A leucine on a loop of the target, a lipoprotein, sat where the starting nanobody's CDR1 and CDR3 came together, flanked by a threonine and a histidine.

Target sequence, possibly a single domain: MKKLLVIAALLSLTACSKVSIENYEKISVGMEKAELEKVLGSADSCEEKTLHTNCVWGNESKNITVTLVSDRVTLFSKKGL

Starting binder: QVQLQESGGGLVQAGGSLRLSCAASGSTDGINVMGWYRQAPGKEREQVAGISSVGITDYADSVKGRFTISRDNDTVYLQMNSLKPEDTAVYYCAADSFGSRYGPSSTLYWGQGTQVTVSS

A model of the two together, with the target as the first chain:
Amino acid sequence: MKKLLVIAALLSLTACSKVSIENYEKISVGMEKAELEKVLGSADSCEEKTLHTNCVWGNESKNITVTLVSDRVTLFSKKGL
Amino acid sequence: QVQLQESGGGLVQAGGSLRLSCAASGSTDGINVMGWYRQAPGKEREQVAGISSVGITDYADSVKGRFTISRDNDTVYLQMNSLKPEDTAVYYCAADSFGSRYGPSSTLYWGQGTQVTVSS
């Protein structure tokens, strides 16, 4: 597990290595998307909805989900962390 | 389960002002973002403005500096200043609860629309 976490960070220069409770705790309301992506890396997916954009890091069992308005964080949640 | 009631539309001369209101009722606990769309005859419905539950706002380029969206709990307002004939449209209130692919689901609700007519 500990080695896997280090390897995941090295092997996954994308979302899974940065999908952690430590990084989740760095997110704040009002944060710009560019700043958010410095913390979490590029989102695995972002979907533009009628009133907001929804971005996801991770997978179905372990993820961070962020709701953006005007490229700023308005709401965020975690699962499996 | 959410109902949206719009008011404040009407006829106004160019350069004038109107204030639209939209009150949400029903199961409103999950509403996170509210906003306004508009549709002029023969055109697609377009976003005008949005506001989140924490006060983060978004505006279409065509209304920036003239329109102000604000929110008091489950009521959203659109202050429309320096109105132009091209602002003539039916204005629709919209409300969305938080949702995501892996988080809480979202549901989008629409009001019935209110007519804004700006005469030159």

That leucine was Leu51, numbering sequentially along each chain. Beside its loop lay the target's strands, where CDR2 met Val69, Arg72 and Thr74, and CDR3 reached Thr67 and Leu75. All structures and binding outcomes here were predicted by computer, not measured.

Trial 1 made Gly103→Ile and Pro104→Gly in CDR3, where the old residues grazed target Thr65 and Ser77, respectively. The pair was predicted to make no real difference to binding, and the starting design stayed. Ile103 settled against target Thr65, but binder Tyr102 left target Val56, Asn59 and Glu60, so gain and loss may have cancelled.

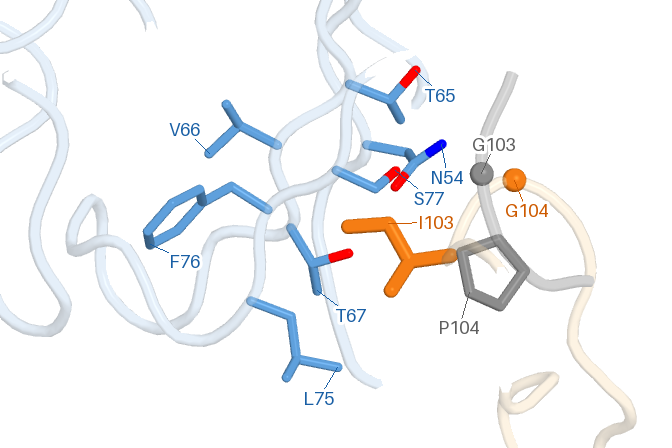
Gly103→Ile and Pro104→Gly, with old side chains in gray, new ones in orange, and target residues including Asn54, Thr65 and Ser77 in blue. Dashes in these pictures mark polar contacts in a single prediction; the discussion ignores those that don't recur across predictions.

Trial 2 combined Gly35→Leu in CDR1 with Ile56→Val in CDR2. The glycine had brushed target Leu51, and the isoleucine had rested on target Val69, Arg72 and Thr74. Carrying both, the binder formed a far weaker modelled interaction than the best design so far. No reliable complex emerged. Crowding at 35 or thinner packing at 56 could have been responsible.

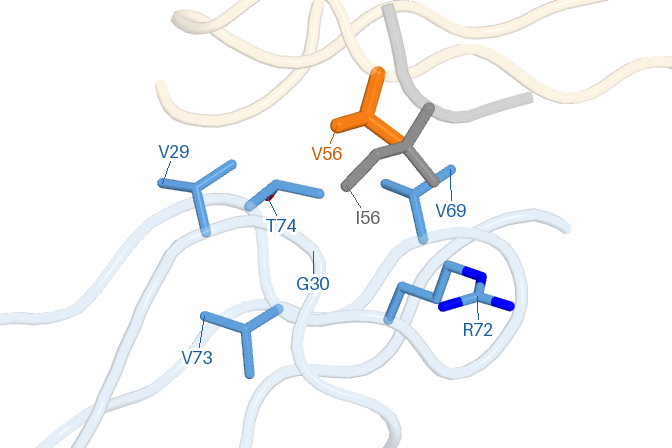
Ile56→Val beside target Val69, Arg72 and Thr74.

Trial 3 joined Ser100→Asp to Gly103→Ile and Pro104→Gly, at CDR3 positions in light contact with target Asn54, Thr65 and Ser77, respectively. The result read as a probable gain in predicted affinity, and all three were kept. Asp100 found no lasting partner, Ile103 and Gly104 only skimmed the strands, and binder Tyr102 lost the same contacts as before. Comparison with trial 1 pointed to Asp100 as the difference, though the contacts did not explain why.

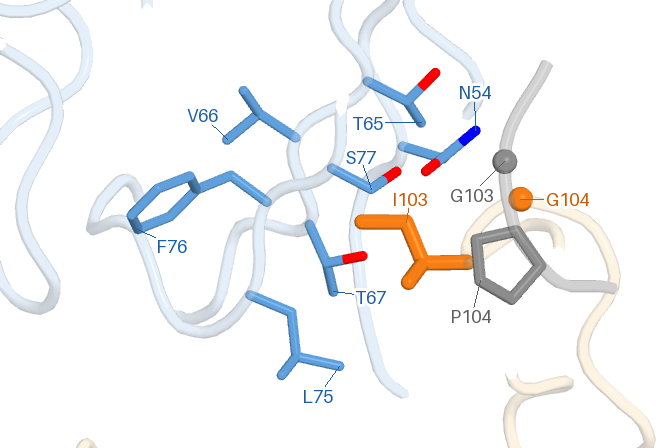
Gly103→Ile and Pro104→Gly near target Asn54, Thr65 and Ser77.

Trial 4 made Met34→Thr, Gly35→Met, Ile56→Pro and Asp96→Ile. The first two positions bordered target Leu51, Ile56 lay on the target's strands, and Asp96 in CDR3 touched target Leu51 and hydrogen-bonded to target His52. The set was predicted to make binding far worse, with no dependable placement on the target. Both the loop and strand contacts may have suffered, so no substitution could be singled out.

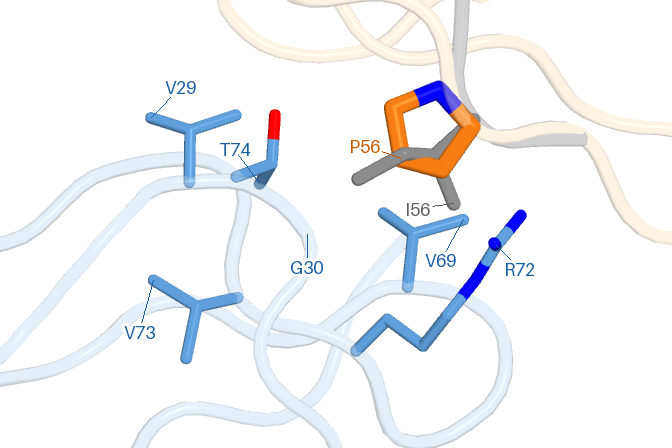
Ile56→Pro with target Val69, Arg72 and Thr74.

Trial 5 put Val54→Asp and Asp58→His into CDR2. The valine had leaned on target Val29 and Thr74, the aspartate on target Ser70. With these, the computed interaction was far weaker than that of the best design so far, and its geometry was uncertain. Pressing a charge against nonpolar Val29 would plausibly cost it its hydration, though the histidine may also have mattered.

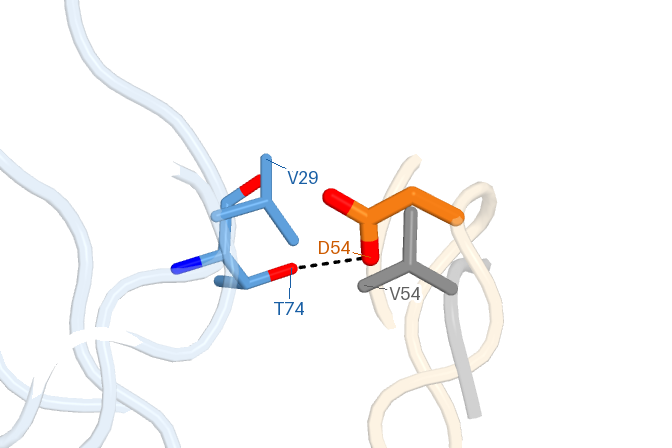
Val54→Asp beside target Val29 and Thr74.

Trial 6 paired Asn32→Ile in CDR1 with Leu108→Ala in CDR3. Asn32 had hydrogen-bonded to target Thr74 and touched target Leu75, while Leu108 had covered target Thr50 and Leu51. The modelling suggested a gain in affinity, and both were carried forward. Ile32 lay against target His52 and Leu75, and Ala108 kept target Thr50. The binder's framework residues Tyr37 and Gln47 now reached target Leu51, although its Val33 lost target Val69. A nonpolar residue at 32 may have suited the neighbouring leucine, and a smaller one at 108 may have let the framework approach.

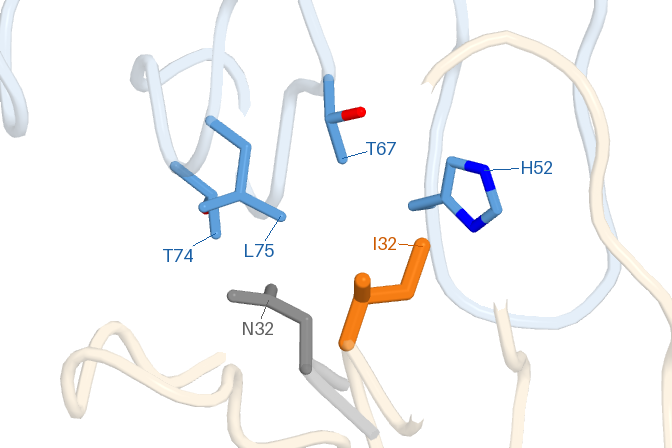
Asn32→Ile among target His52, Thr67, Thr74 and Leu75.

Trial 7 made Ser52→Met and Ile56→Phe in CDR2. Both old residues touched target Val69, with the serine also on target Thr74 and the isoleucine on target Arg72. The pair was predicted to make the nanobody bind far worse. No convincing complex formed, perhaps because larger side chains did not fit where CDR2 lay close to the strands.

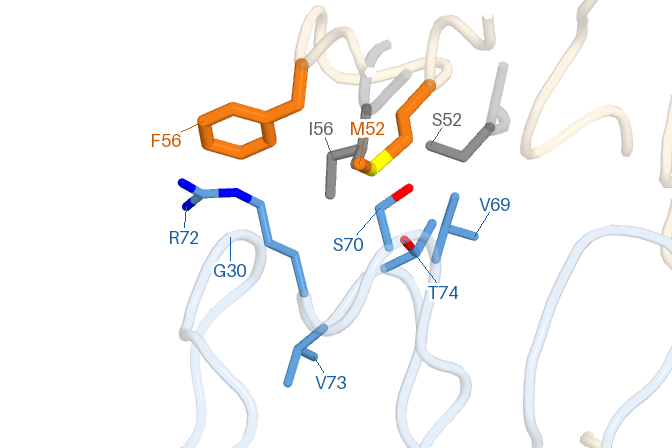
Ser52→Met and Ile56→Phe facing target Val69, Arg72 and Thr74.

Trial 8 brought together Ile32→Ser, Val33→Trp, Asp96→Leu and Phe98→Ser. Ile32 and Phe98 had shared target Leu75, Val33 had met target Leu51, and Asp96 had hydrogen-bonded to target His52 and the backbone of Thr50 and Leu51. This binder's modelled interaction was far weaker than that of the best design so far, with no settled orientation. Leucine could not supply the aspartate's hydrogen bonds, and tryptophan may have been too bulky.

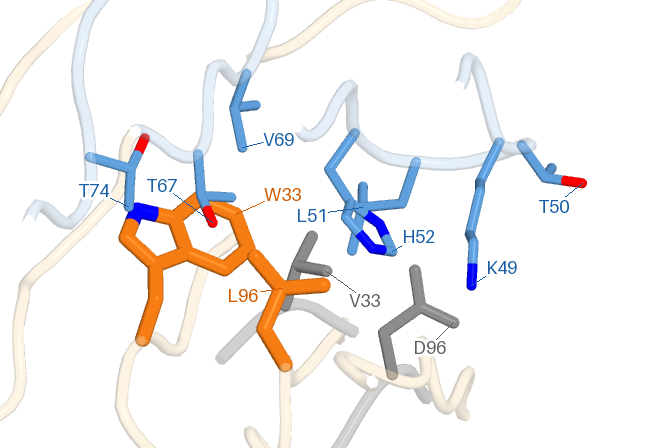
Asp96→Leu and Val33→Trp around target Thr50, Leu51 and His52.

Trial 9 tested Ser52→Thr, facing target Val69 and Thr74, with Asp58→Gly, whose aspartate had hydrogen-bonded to target Ser70. It read as a large loss in predicted affinity, and the binder could not be placed reliably. Threonine's branch may have crowded the strands, or glycine may have loosened CDR2.

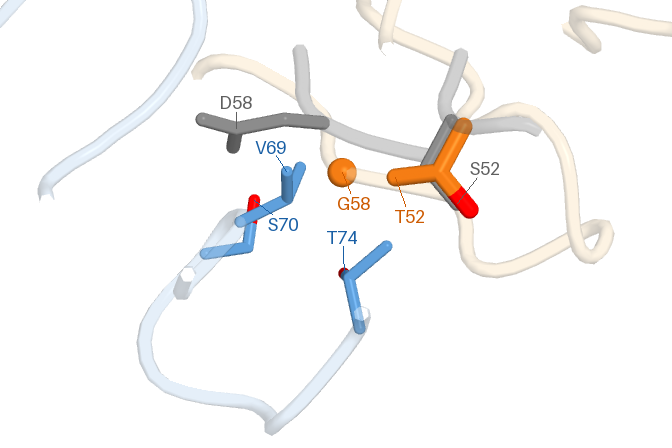
Ser52→Thr and Asp58→Gly near target Val69, Ser70 and Thr74.

Trial 10 made Ile56→Ser, Asp96→Ile and Ser106→Ile. Ile56 had touched target Val69 and Arg72, Asp96 had bonded to the target's Leu51 loop, and Ser106 in CDR3 had grazed target Lys49 and His52. Together they were predicted to make binding far worse. With no trustworthy structure to inspect, the likely reading was that a nonpolar contact and a polar one had each been given the opposite chemistry.

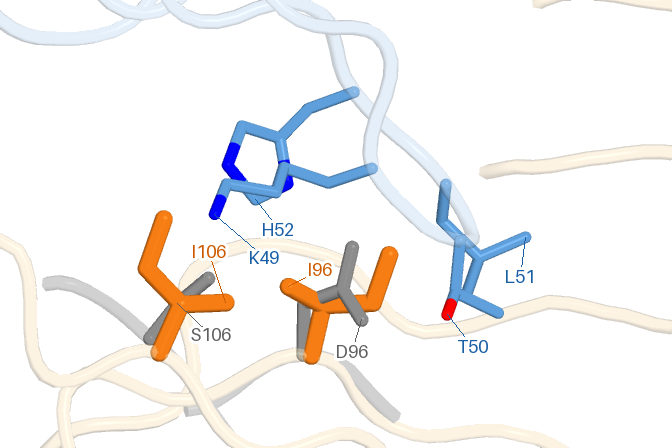
Asp96→Ile and Ser106→Ile beside target Lys49, Thr50, Leu51 and His52.

Trial 11 made only Val33→Phe, at a CDR1 position resting on target Leu51. Carrying it, the binder formed a far weaker computed interaction than the best design so far, and no clear binding mode remained. Both side chains are hydrophobic, so size or shape was the likely problem, consistent with the tryptophan in trial 8.

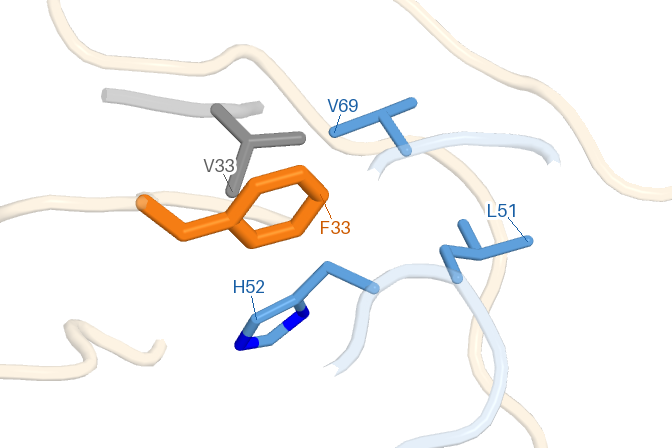
Val33→Phe with target Leu51, His52 and Val69.

Trial 12 combined Gly35→Phe, Ser53→Thr, Ile56→His and Gly104→Ser. Ile56 had sat against target Val69 and Arg72. The others had made glancing contacts: Gly35 with target Leu51, Ser53 with target Thr74 and Leu75, and Gly104 with target Asn54. The prediction pointed to a large loss in affinity and gave no credible complex. A ring at 35 or a more polar residue at 56 were plausible causes, neither isolated here.

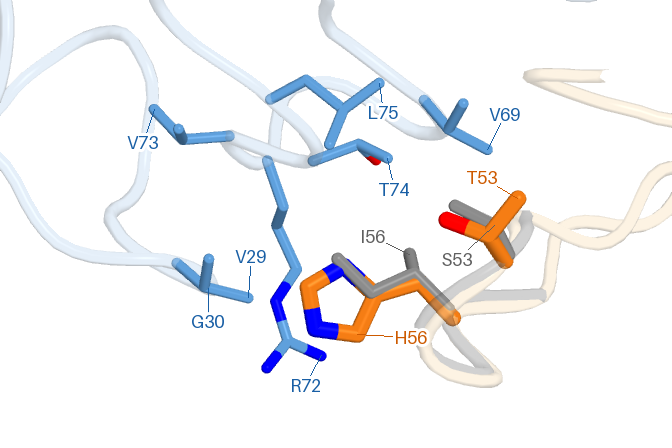
Ile56→His and Ser53→Thr near target Val69, Arg72, Thr74 and Leu75.

Trial 13 made Ile56→Val, Asp58→Ser and Asp96→Ala. Ile56 had met target Val69 and Arg72, while the aspartates had hydrogen-bonded to target Ser70 and the Leu51 loop, respectively. The substitutions were predicted to make binding far worse, leaving the arrangement unresolved. Each shortened a contacting side chain, probably sacrificing packing and hydrogen bonds together.

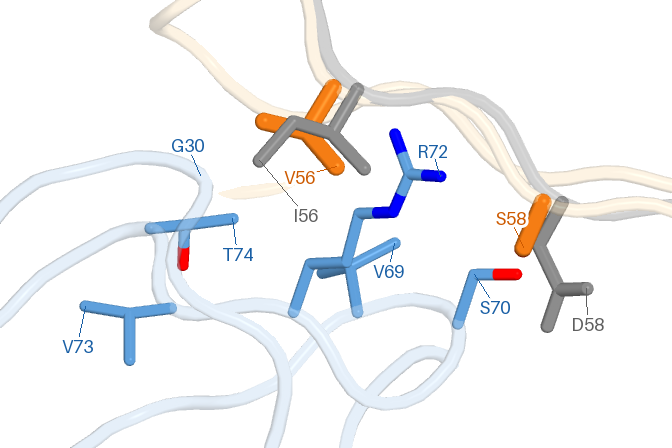
Ile56→Val and Asp58→Ser beside target Val69, Ser70 and Arg72.

Trial 14 made Ser52→Ala and Ser53→Arg in CDR2, with Gly99→Ile and Ser106→Val in CDR3. Ser52 had lain on target Val69 and Thr74, Ser53 had skimmed target Thr74 and Leu75, Gly99 had lacked a stable partner, and Ser106 had brushed target Lys49 and His52. With all four, the modelled interaction was stronger than that of the best design so far, and they were kept. Ala52 stayed on target Thr74, Val106 pressed against target His52, and binder Val33 regained target Val69. Arg53 and Ile99 made no persistent contact, and binder Asp58 lost its hydrogen bond to target Ser70. Closer nonpolar packing may have outweighed that loss, but the credit belonged to the group.

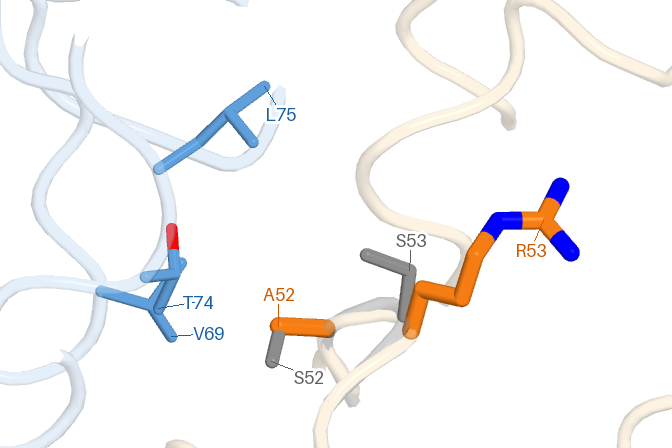
Ser52→Ala and Ser53→Arg with target Val69, Thr74 and Leu75.

Trial 15 tested Phe98→Met alone, replacing a CDR3 ring that lay against target Leu75. It read as a probable gain in computed affinity and was carried forward. Met98 held no consistent contact, and binder Asp96 lost its bond to the backbone of target Thr50, so the contacts did not account for the gain. A flexible side chain may have let CDR3 settle more easily.

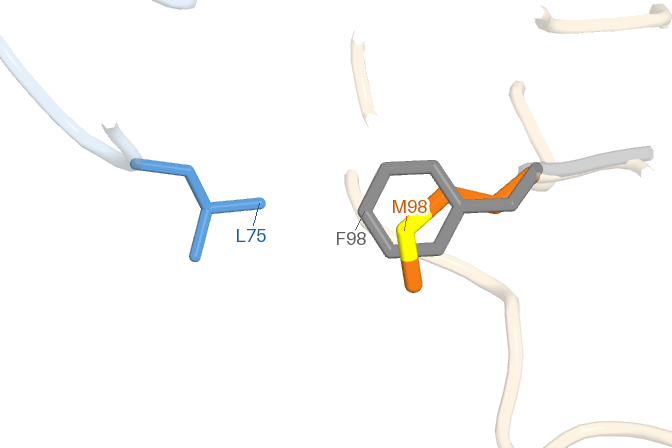
Phe98→Met beside target Leu75.

Trial 16 made Gly104→Leu in CDR3, where the glycine had lightly touched target Asn54 and Thr65. It was predicted to make binding worse and was not kept. Leu104 spread over target Thr65, Val66, Leu75, Phe76 and Ser77, and the backbones of binder Arg101 and Tyr102 bonded to target Ser77. However, binder Ile103 lost target Thr65 and Leu75, and binder Val33 lost target His52. The leucine apparently displaced a neighbour that used the same surface better.

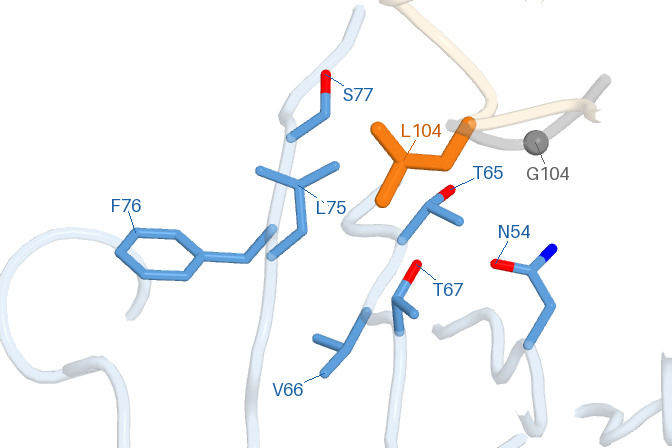
Gly104→Leu near target Thr65, Val66, Leu75, Phe76 and Ser77.

Trial 17 combined Gly35→Leu, Asp96→Leu, Tyr102→Leu and Ile103→Tyr. Gly35 had bordered target Leu51, and Asp96 had bonded to that residue's backbone and to target His52. Tyr102 had grazed target Asn63, Thr65 and Ser77, while Ile103 had covered target Thr65, Leu75, Phe76 and Ser77. The resulting binder's predicted interaction was far weaker than that of the best design so far, with no reliable geometry. Earlier trials cast suspicion on 35 and 96, leaving little to conclude about 102 or 103.

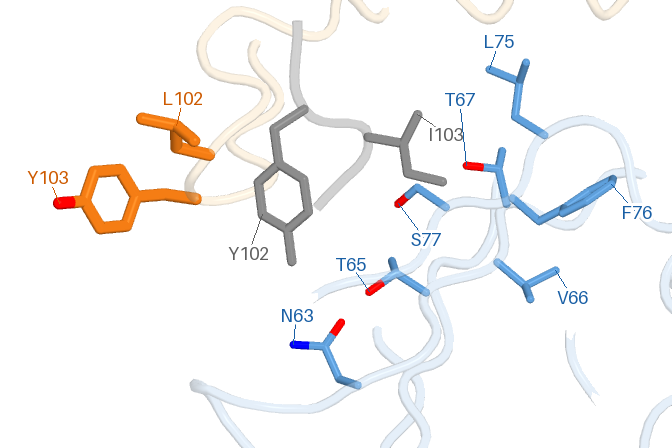
Ile103→Tyr and Tyr102→Leu near target Asn63, Thr65, Leu75 and Ser77.

Trial 18 made Asp96→Tyr alone, replacing the side chain that nestled against target Thr50, Leu51 and His52 and hydrogen-bonded to the latter two. The expected effect was a large loss in affinity, and no well-defined complex appeared. With the isoleucine, leucine and alanine variants, this suggested that the target loop needed a compact carboxylate to accept its hydrogen bonds.

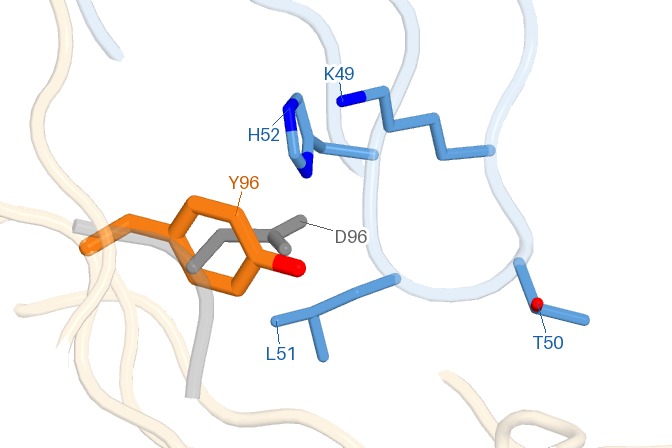
Asp96→Tyr facing target Thr50, Leu51 and His52.

Trial 19 made Gly35→Asp alone, at the CDR1 position just within reach of target Leu51. It was predicted to make binding far worse, and the binder's placement was uncertain. Burying a charge may have contributed, but variants with leucine, methionine or phenylalanine here had also fared badly, so lack of room was the simpler inference.

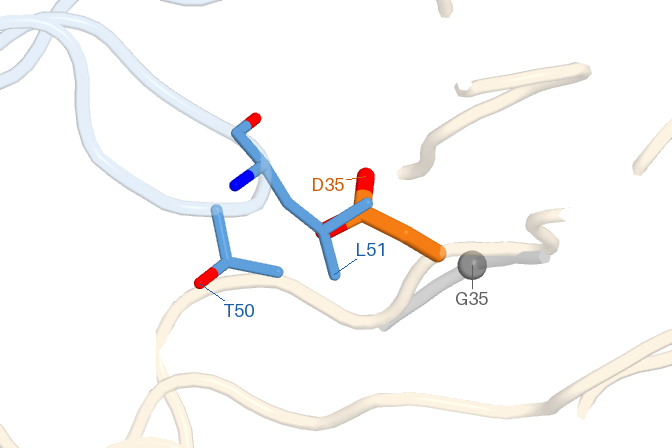
Gly35→Asp beside target Thr50 and Leu51.

The best design overall came from trial 15: QVQLQESGGGLVQAGGSLRLSCAASGSTDGIIVMGWYRQAPGKEREQVAGIARVGITDYADSVKGRFTISRDNDTVYLQMNSLKPEDTAVYYCAADSMIDRYIGSVTAYWGQGTQVTVSS

It carried Asn32→Ile, Ser52→Ala, Ser53→Arg, Phe98→Met, Gly99→Ile, Ser100→Asp, Gly103→Ile, Pro104→Gly, Ser106→Val and Leu108→Ala. Its predicted binding was far better than that of the starting design, and its interface was modelled with confidence.

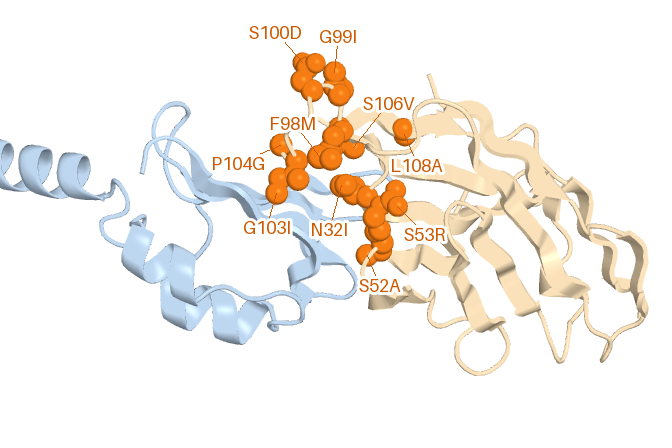
The final complex, with the target in pale blue, the binder in pale orange and the side chains that differ from the start as orange spheres.

At the target's loop of Thr50, Leu51 and His52, the predictions favored a binder with a hydrogen-bonding aspartate at 96, a compact valine at 33 and glycine at 35, each supported by a single substitution. The binder's framework residues Tyr37, Gln47 and Trp110 enclosed that loop, along with its small nonpolar Val106 and Ala108.

On the strands, they favored modestly sized aliphatic side chains: binder Ala52, Val54 and Ile56 around target Thr74, Ile32 on target Leu75, and Ile103 across target Thr65 and Leu75 to Ser77, followed by glycine at 104. Binder Asp58 stayed beside target Ser70. Most of that evidence came from grouped substitutions and was less certain. Methionine at 98 and aspartate at 100 were also favored, without lasting target contacts. The predictions argued against aromatic bulk at binder position 33, a side chain at 35, replacing Asp96 and leucine at 104, and more tentatively against enlarging 52, charging 54 or replacing Ile56.